# Nanobody design against a ubiquitin-like domain

The target is a ubiquitin-like domain-containing protein from Erythranthe guttata.

Target sequence: MAAAGAQRVKEEKSEIIILNIQYNETGGQKYSFSTFTDVPLKEIFRKFCNNQDLIYGSIRFMIDGDRIRETQTPRDLKLEDGDLIDAFNDQIGGGCW

Starting nanobody, numbered sequentially along the chain: QVQLQESGGGLVQAGGSLRLSCAASGTILKDYLVGWYRQAPGKERELVAGITDSSSTAYADSVKGRFTISRDNAKNTVYLQMNSLKPEDTAVYYCAVVVTPGPEAGFLKPYWGQGTQVTVSS

Structure prediction before any mutation:
């Protein structure tokens, strides 16, 4: 278990990863962002919305069919480098102010 | 062409404080993710604190409440304020800036400084 312990320590530490957001309104085009595994995902969600001239909160972000809460971090969701997040227009409403 | 220079390390008694500085040339730190890392002998290099281009911060659990990362954009410098130092904080501390090379996903290109030694004695 010493080798597994070294891997778990490495996996538990803060790191920088690249995540991809796929926006289905643009035909599924992917947009890449770097972030720390311990920083809330709203960092890259706000950047995505700004880059696309969208109101933050008008977009629902999902992974594996589950909605992501903006306060969750990549570590909370066990995201790995290169992982894909789906972005959809939020038909029920809710806008960024 | 990116160059990072750490300074502010030294010998300090347990419970003491140090402030590390990371001055950059060849890049603008405010546009990128910047991290302080440390490496003790025989251990892997670990991220201690990071700051994003929107000034959000992240900290390793072992330093939360004791260390504070900050940035001075006018001086193109990132700082690490280290308080309540413990012997276990002894390490070489490195500044890194992560420049994402565009759409080549899955590849991070960190630029490292040469490091500054921090030694905390009992």
């Amino acid at each position: 278990m010493a080798a597994a312990g070294a891997q778990r320590v490495k996996e538990e530490k803060s790191e920088i990863i690249i995540l991809n957001i796929q926006y289905n309104e643009t035909g599924g085009q992917k947009y890449s962002f770097s972030t720390f595994t311990d920083v809330p995902l709203k960092e890259i969600f706000r950047k995505f919305c700004n880059n696309q001239d969208l109101i933050y909160g008008s977009i629902r972000f999902m992974i594996d069919g589950d909605r992501i809460r903006e306060t969750q971090t990549p570590r909370d969701l066990k995201l790995e480098d290169g992982d894909l997040i789906d972005a959809f227009n939020d038909q029920i409403g809710g806008g960024c102010w | 062409q990116v160059q990072l220079q750490e300074s502010g390390g030294g010998l300090v008694q347990a419970g003491g404080s140090l402030r590390l500085s990371c001055a950059a040339s060849g890049t603008i730190l405010k546009d990128y993710l910047v991290g302080w890392y440390r490496q003790a002998p025989g251990k892997e290099r670990e991220l201690v604190a990071g700051i994003t281009d929107s000034s959000s911060t992240a900290y390793a659990d072992s330093v939360k409440g004791r260390f504070t990362i900050s940035r001075d954009n006018a001086k193109n410098t990132v700082y690490l304020q280290m308080n309540s130092l413990k012997p276990e904080d002894t390490a070489v501390y490195y500044c890194a800036v992560v420049v994402t090379p565009g759409p080549e996903a899955g590849f991070l290109k960190p630029y490292w400084g040469q490091g500054t030694q921090v030694t905390v004695s009992s």

Every structure and binding outcome here is predicted rather than measured.

## Step 1: G50A and I51L

Relative to the baseline (the best design so far), G50A and I51L greatly weaken the predicted association and are dropped. Both original CDR2 residues only graze target Phe36, and the variant has no reliable pose. An added methyl or shifted branch may disturb the nanobody's own packing, but the two cannot be separated.

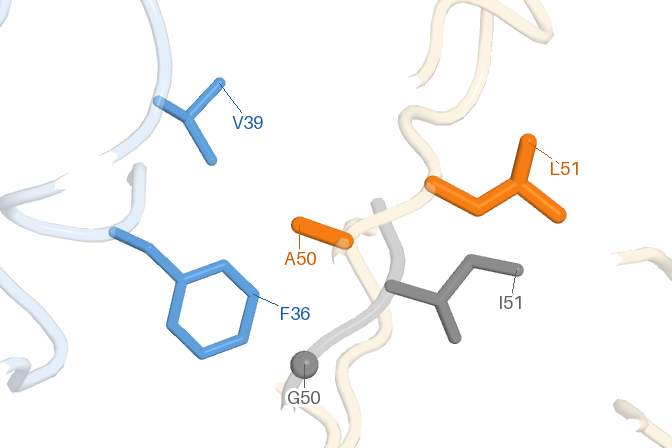
G50A and I51L near target Phe36 and Val39, with old side chains gray, new ones orange and target residues blue. Dashes in these pictures mark polar contacts in a single prediction; a bond that most other predictions lack is treated as absent in the text.

## Step 2: T52R and T100Q

With T52R and T100Q, the binder likely ranks far below the baseline, which stands. In CDR2, Thr52 rests against target Phe36 and Val39 and hydrogen-bonds to Glu43; in CDR3, Thr100 hydrogen-bonds to target Ser34. The variant finds no dependable placement, perhaps because one or both longer side chains do not fit.

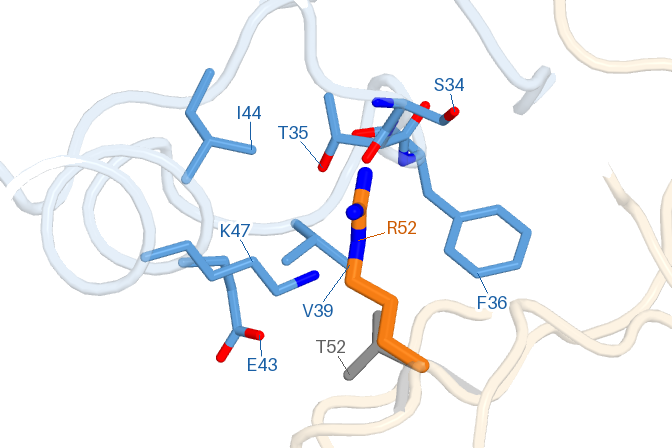
T52R laid onto the earlier pose, near target Phe36, Val39 and Glu43.

## Step 3: E104N

In silico, the E104N variant's affinity is on par with the baseline, so Glu104 stays. This CDR3 glutamate has no consistent partner, and asparagine only brushes target Gln29 through Ser32. The charge seems to matter little.

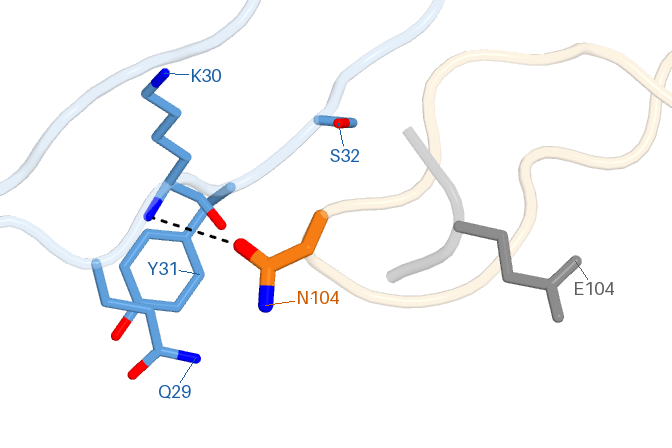
E104N near target Gln29 through Ser32, with the old binder laid onto the new pose.

## Step 4: V34W

Per the model, binding after V34W moves upward, making this the new baseline. Valine and tryptophan alike make only marginal contact with target Phe36, so the contacts do not explain the gain. The larger ring may support CDR1 from within the nanobody.

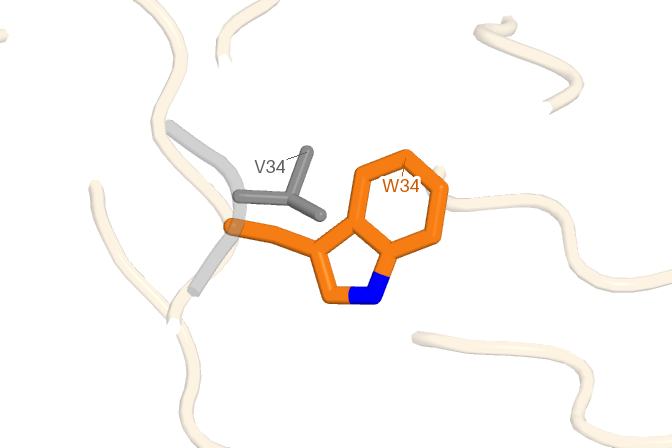
V34W, with no target residue close enough to draw.

## Step 5: T100A and P101M

Relative to the baseline, T100A and P101M greatly strengthen the predicted association, and both are kept. Thr100's hydrogen bond to the target Ser34 backbone gives way to a backbone-to-backbone bond from Ala100, which also meets target Lys47. Pro101 had no steady partner, whereas methionine lays its flexible, nonpolar chain against target Phe33 and Asn51.

Nearby, binder Val98 gains packing against target Ser34, Val99 bonds to it through its backbone, and Gly102 pairs with the target Ser32 backbone. Binder Leu33 and Leu108 let go of target Ile16. CDR3 appears to settle along the target's strand, though neither change can take sole credit.

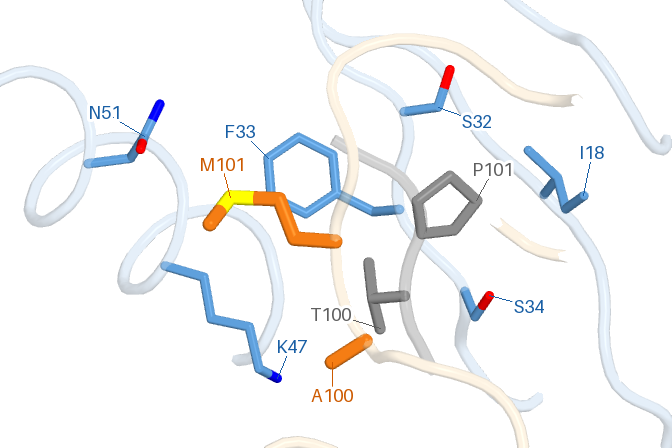
T100A and P101M beside target Ser32, Phe33, Ser34, Lys47 and Asn51.

## Step 6: L33T and Y59K

With L33T and Y59K, the binder likely ranks below the baseline, and neither is kept. In CDR1, Leu33 covers target Ser34, Thr35 and Phe36; threonine instead touches Ile16 and Phe36 and hydrogen-bonds to Ser34. Lys59 loses tyrosine's faint contact with target Ser14 and Asp38. The pose shifts, and binder Val99 and Ala100 lose their backbone bonds to target Ser34, a plausible cost.

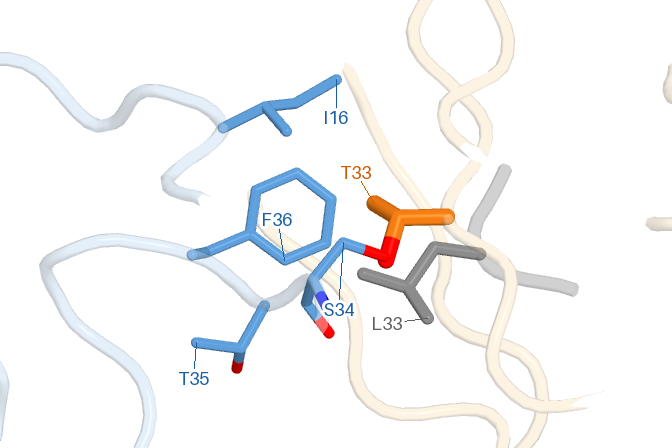
L33T near target Ile16, Ser34, Thr35 and Phe36.

## Step 7: Y59H

In silico, the Y59H variant's affinity matches the baseline, so Tyr59 remains. Tyrosine skims target Ser14 and Asp38, and histidine only Asp38, suggesting that this CDR2 position is peripheral.

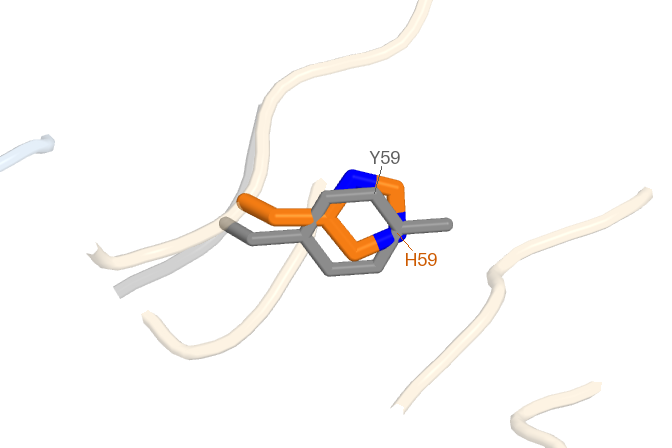
Y59H, with no target residue close enough to draw.

## Step 8: M101R and G102L

Per the model, binding after M101R and G102L moves downward, and the pair is discarded. Arginine retains methionine's contacts with target Phe33 and Asn51. Leu102 keeps glycine's backbone bond to target Ser32 and adds packing against Ile18 and Ser32 through Ser34. However, binder Val98 leaves target Ser34, and binder Ala105 loses target Ile18 and its bond to Ser32. Leucine may crowd the loop, or arginine's charge may suit this patch poorly.

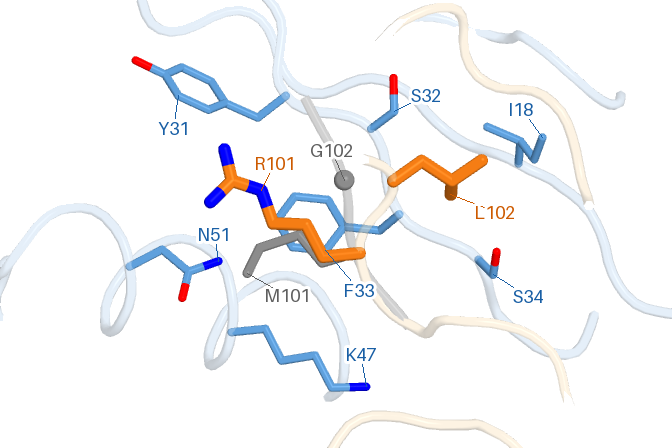
M101R and G102L near target Ile18, Ser32, Phe33, Ser34 and Asn51.

## Step 9: L33T

Relative to the baseline, L33T alone weakens the predicted association, so Leu33 stays. Threonine again trades target Thr35 for Ile16 and a hydrogen bond to Ser34, the pose shifts, and binder Val99 and Ala100 lose their backbone bonds. L33T thus suffices to produce a decline like that in step 6. Its small polar side chain may compete with CDR3 for target Ser34.

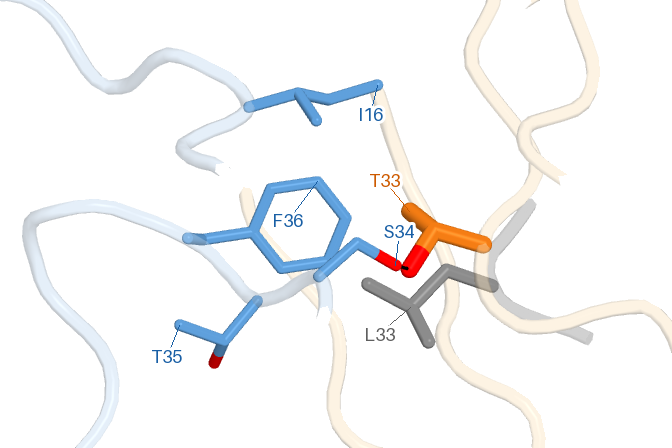
L33T beside target Ile16, Ser34, Thr35 and Phe36.

## Step 10: L33P and A100P

With L33P and A100P, the binder likely ranks far below the baseline, and both are set aside. No trustworthy pose emerges. Leu33 and Ala100 both engage target Ser34, the latter backbone to backbone. Proline restricts backbone angles and lacks an amide hydrogen to donate, so either change could be disruptive.

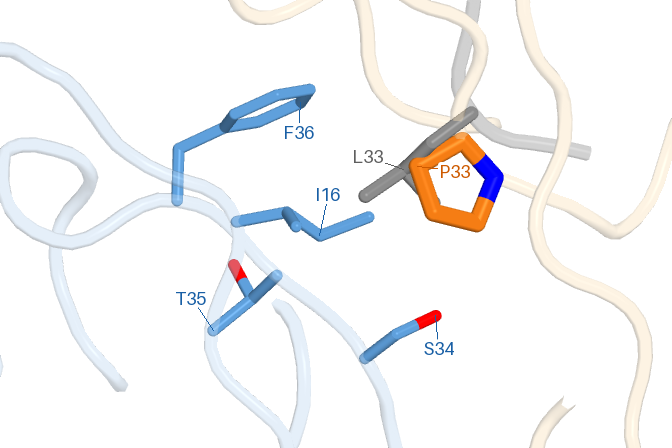
L33P near target Ser34, Thr35 and Phe36.

## Step 11: V98I

In silico, the V98I variant's affinity is level with the baseline, which is retained. Isoleucine keeps valine's contact with target Ser34 and reaches Ile16, while binder Ala105 loses target Ile18. These small differences may cancel.

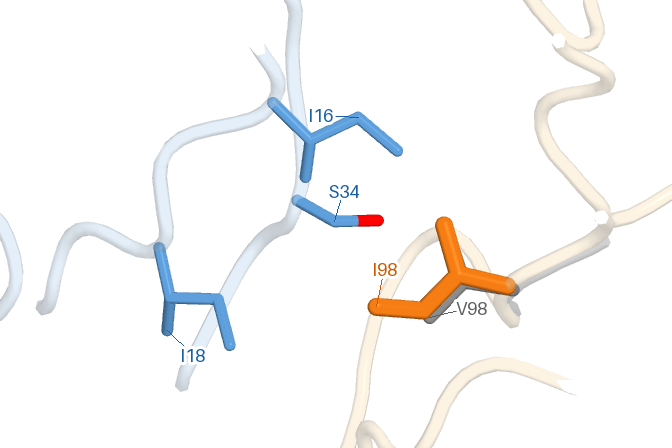
V98I near target Ile16, Ile18 and Ser34.

## Step 12: D53A and A100F

Per the model, binding after D53A and A100F moves sharply downward, so neither is adopted. Asp53 in CDR2 forms a salt bridge with target Lys47, despite sitting near the like-charged Glu43; alanine has no steady contact. Phe100 lies against target Ile18, Ser32 and Ser34 but lacks alanine's backbone bond to Ser34 and contact with Lys47. Either the lost charge pair or the bulky ring could be responsible.

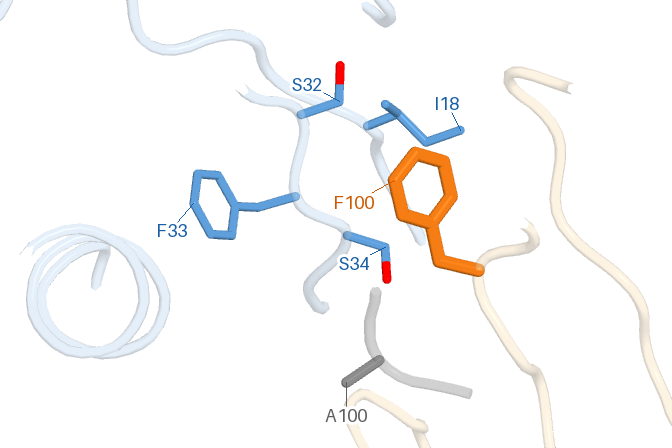
A100F near target Ile18, Ser32 and Ser34, with the old binder laid onto the new pose.

## Step 13: Y59R

Relative to the baseline, Y59R leaves the predicted association about the same and is not carried forward. Like tyrosine, arginine only grazes target Ser14 and Asp38, forming no salt bridge with the aspartate.

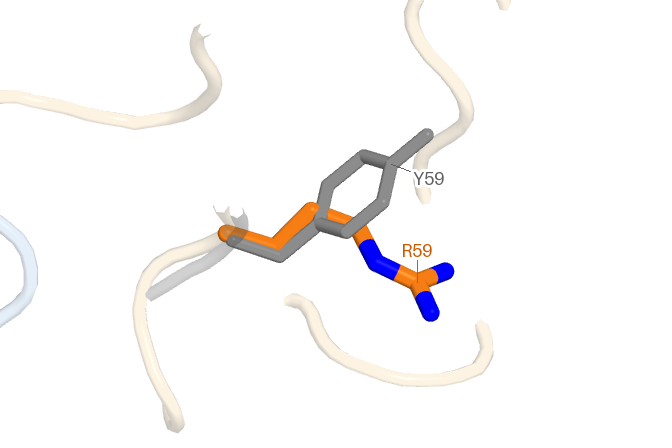
Y59R, with no target residue close enough to draw.

## Step 14: L33Y

With L33Y, the binder likely ranks alongside the baseline, so leucine is retained. Tyrosine keeps target Ser34 and Phe36, exchanges Thr35 for Lys47, and leaves CDR3's backbone bonds intact. Given the threonine result, this site seems to prefer a sizeable, largely nonpolar side chain.

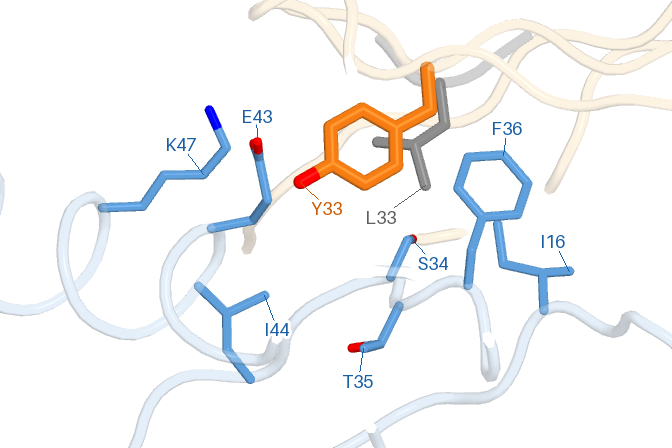
L33Y near target Ser34, Thr35, Phe36 and Lys47.

## Step 15: L108I

In silico, the L108I variant's affinity is comparable to the baseline, and Leu108 stays. Both isomers sit against target Ile18, Ser32 and Phe33, although binder Ala105 loses target Ile18 in the variant. This mostly hydrophobic patch apparently accepts either shape.

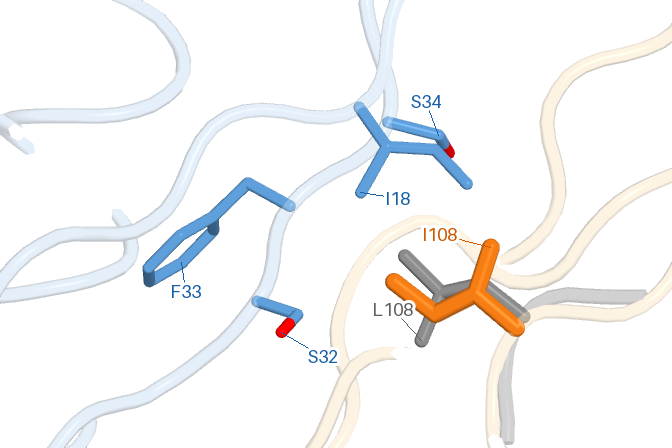
L108I beside target Ile18, Ser32 and Phe33.

## Step 16: V99P

Per the model, binding after V99P moves upward, and the variant becomes the baseline. The backbone hydrogen bond to target Ser34 survives, presumably through proline's carbonyl. Binder Thr52 gains packing against target Glu43, but it also does so in variants that fail to improve. The contacts therefore offer little explanation; proline may stiffen CDR3 in its bound shape.

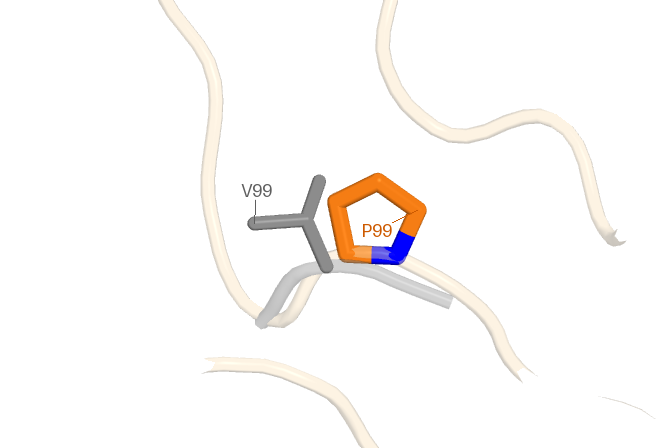
V99P, with no target residue close enough to draw.

## Step 17: S54G

Relative to the baseline, S54G does not appreciably alter the predicted association, so Ser54 stays. This CDR2 serine lightly touches target Glu43 and Lys47, and glycine only Glu43. The hydroxyl appears dispensable.

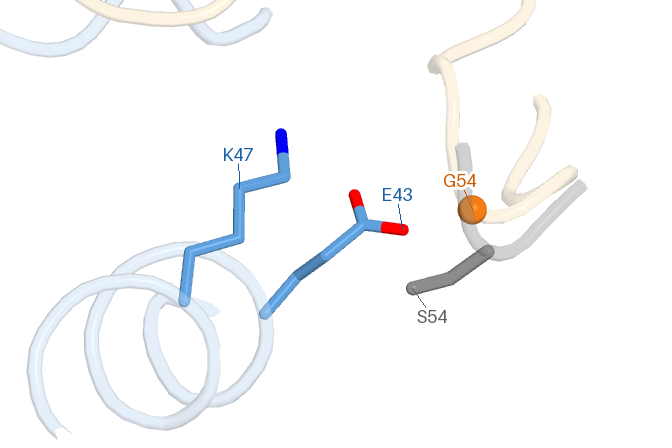
S54G near target Glu43 and Lys47.

## What the target wants

The best design comes from step 16 and carries V34W, V99P, T100A and P101M. It is predicted to bind far better than the starting nanobody, with a confidently modelled interface.

Final sequence: QVQLQESGGGLVQAGGSLRLSCAASGTILKDYLWGWYRQAPGKERELVAGITDSSSTAYADSVKGRFTISRDNAKNTVYLQMNSLKPEDTAVYYCAVVPAMGPEAGFLKPYWGQGTQVTVSS

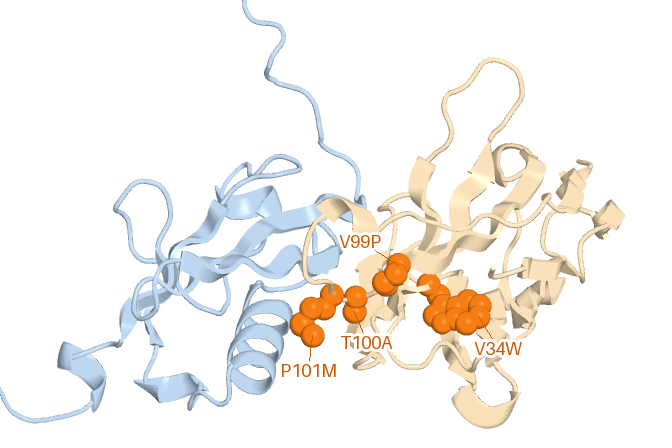
The final complex, with the target pale blue, the binder pale orange and side chains that differ from the start as orange spheres.

The predictions favor a CDR3 whose backbone bonds to the target's strand: Pro99 and Ala100 to target Ser34, and Gly102 and Ala105 to target Ser32. Small residues at binder positions 100 and 102 appear to suit this arrangement. Around it, nonpolar side chains cover the surface, with Met101 on target Phe33 and Asn51, valine or isoleucine at 98 by target Ile16, and leucine or isoleucine at 108 by target Ile18.

Target Phe36 is met by binder Leu33 (or tyrosine) and by Leu47 and Ala58, which were never varied. The target's helix takes short polar partners: binder Thr52 and Ser56 hydrogen-bond to Glu43, and Asp53 pairs with Lys47. Binder Trp34 is favored despite little direct contact, while positions 54, 59 and 104 tolerate the single changes tried.

The predictions argue against threonine at binder position 33. They also caution against altering Gly50 and Ile51, adding bulk at 52, 100 or 102, placing proline at 33 or 100, using arginine at 101, and removing Asp53's charge. Those changes were tried only in pairs, so their individual costs remain uncertain.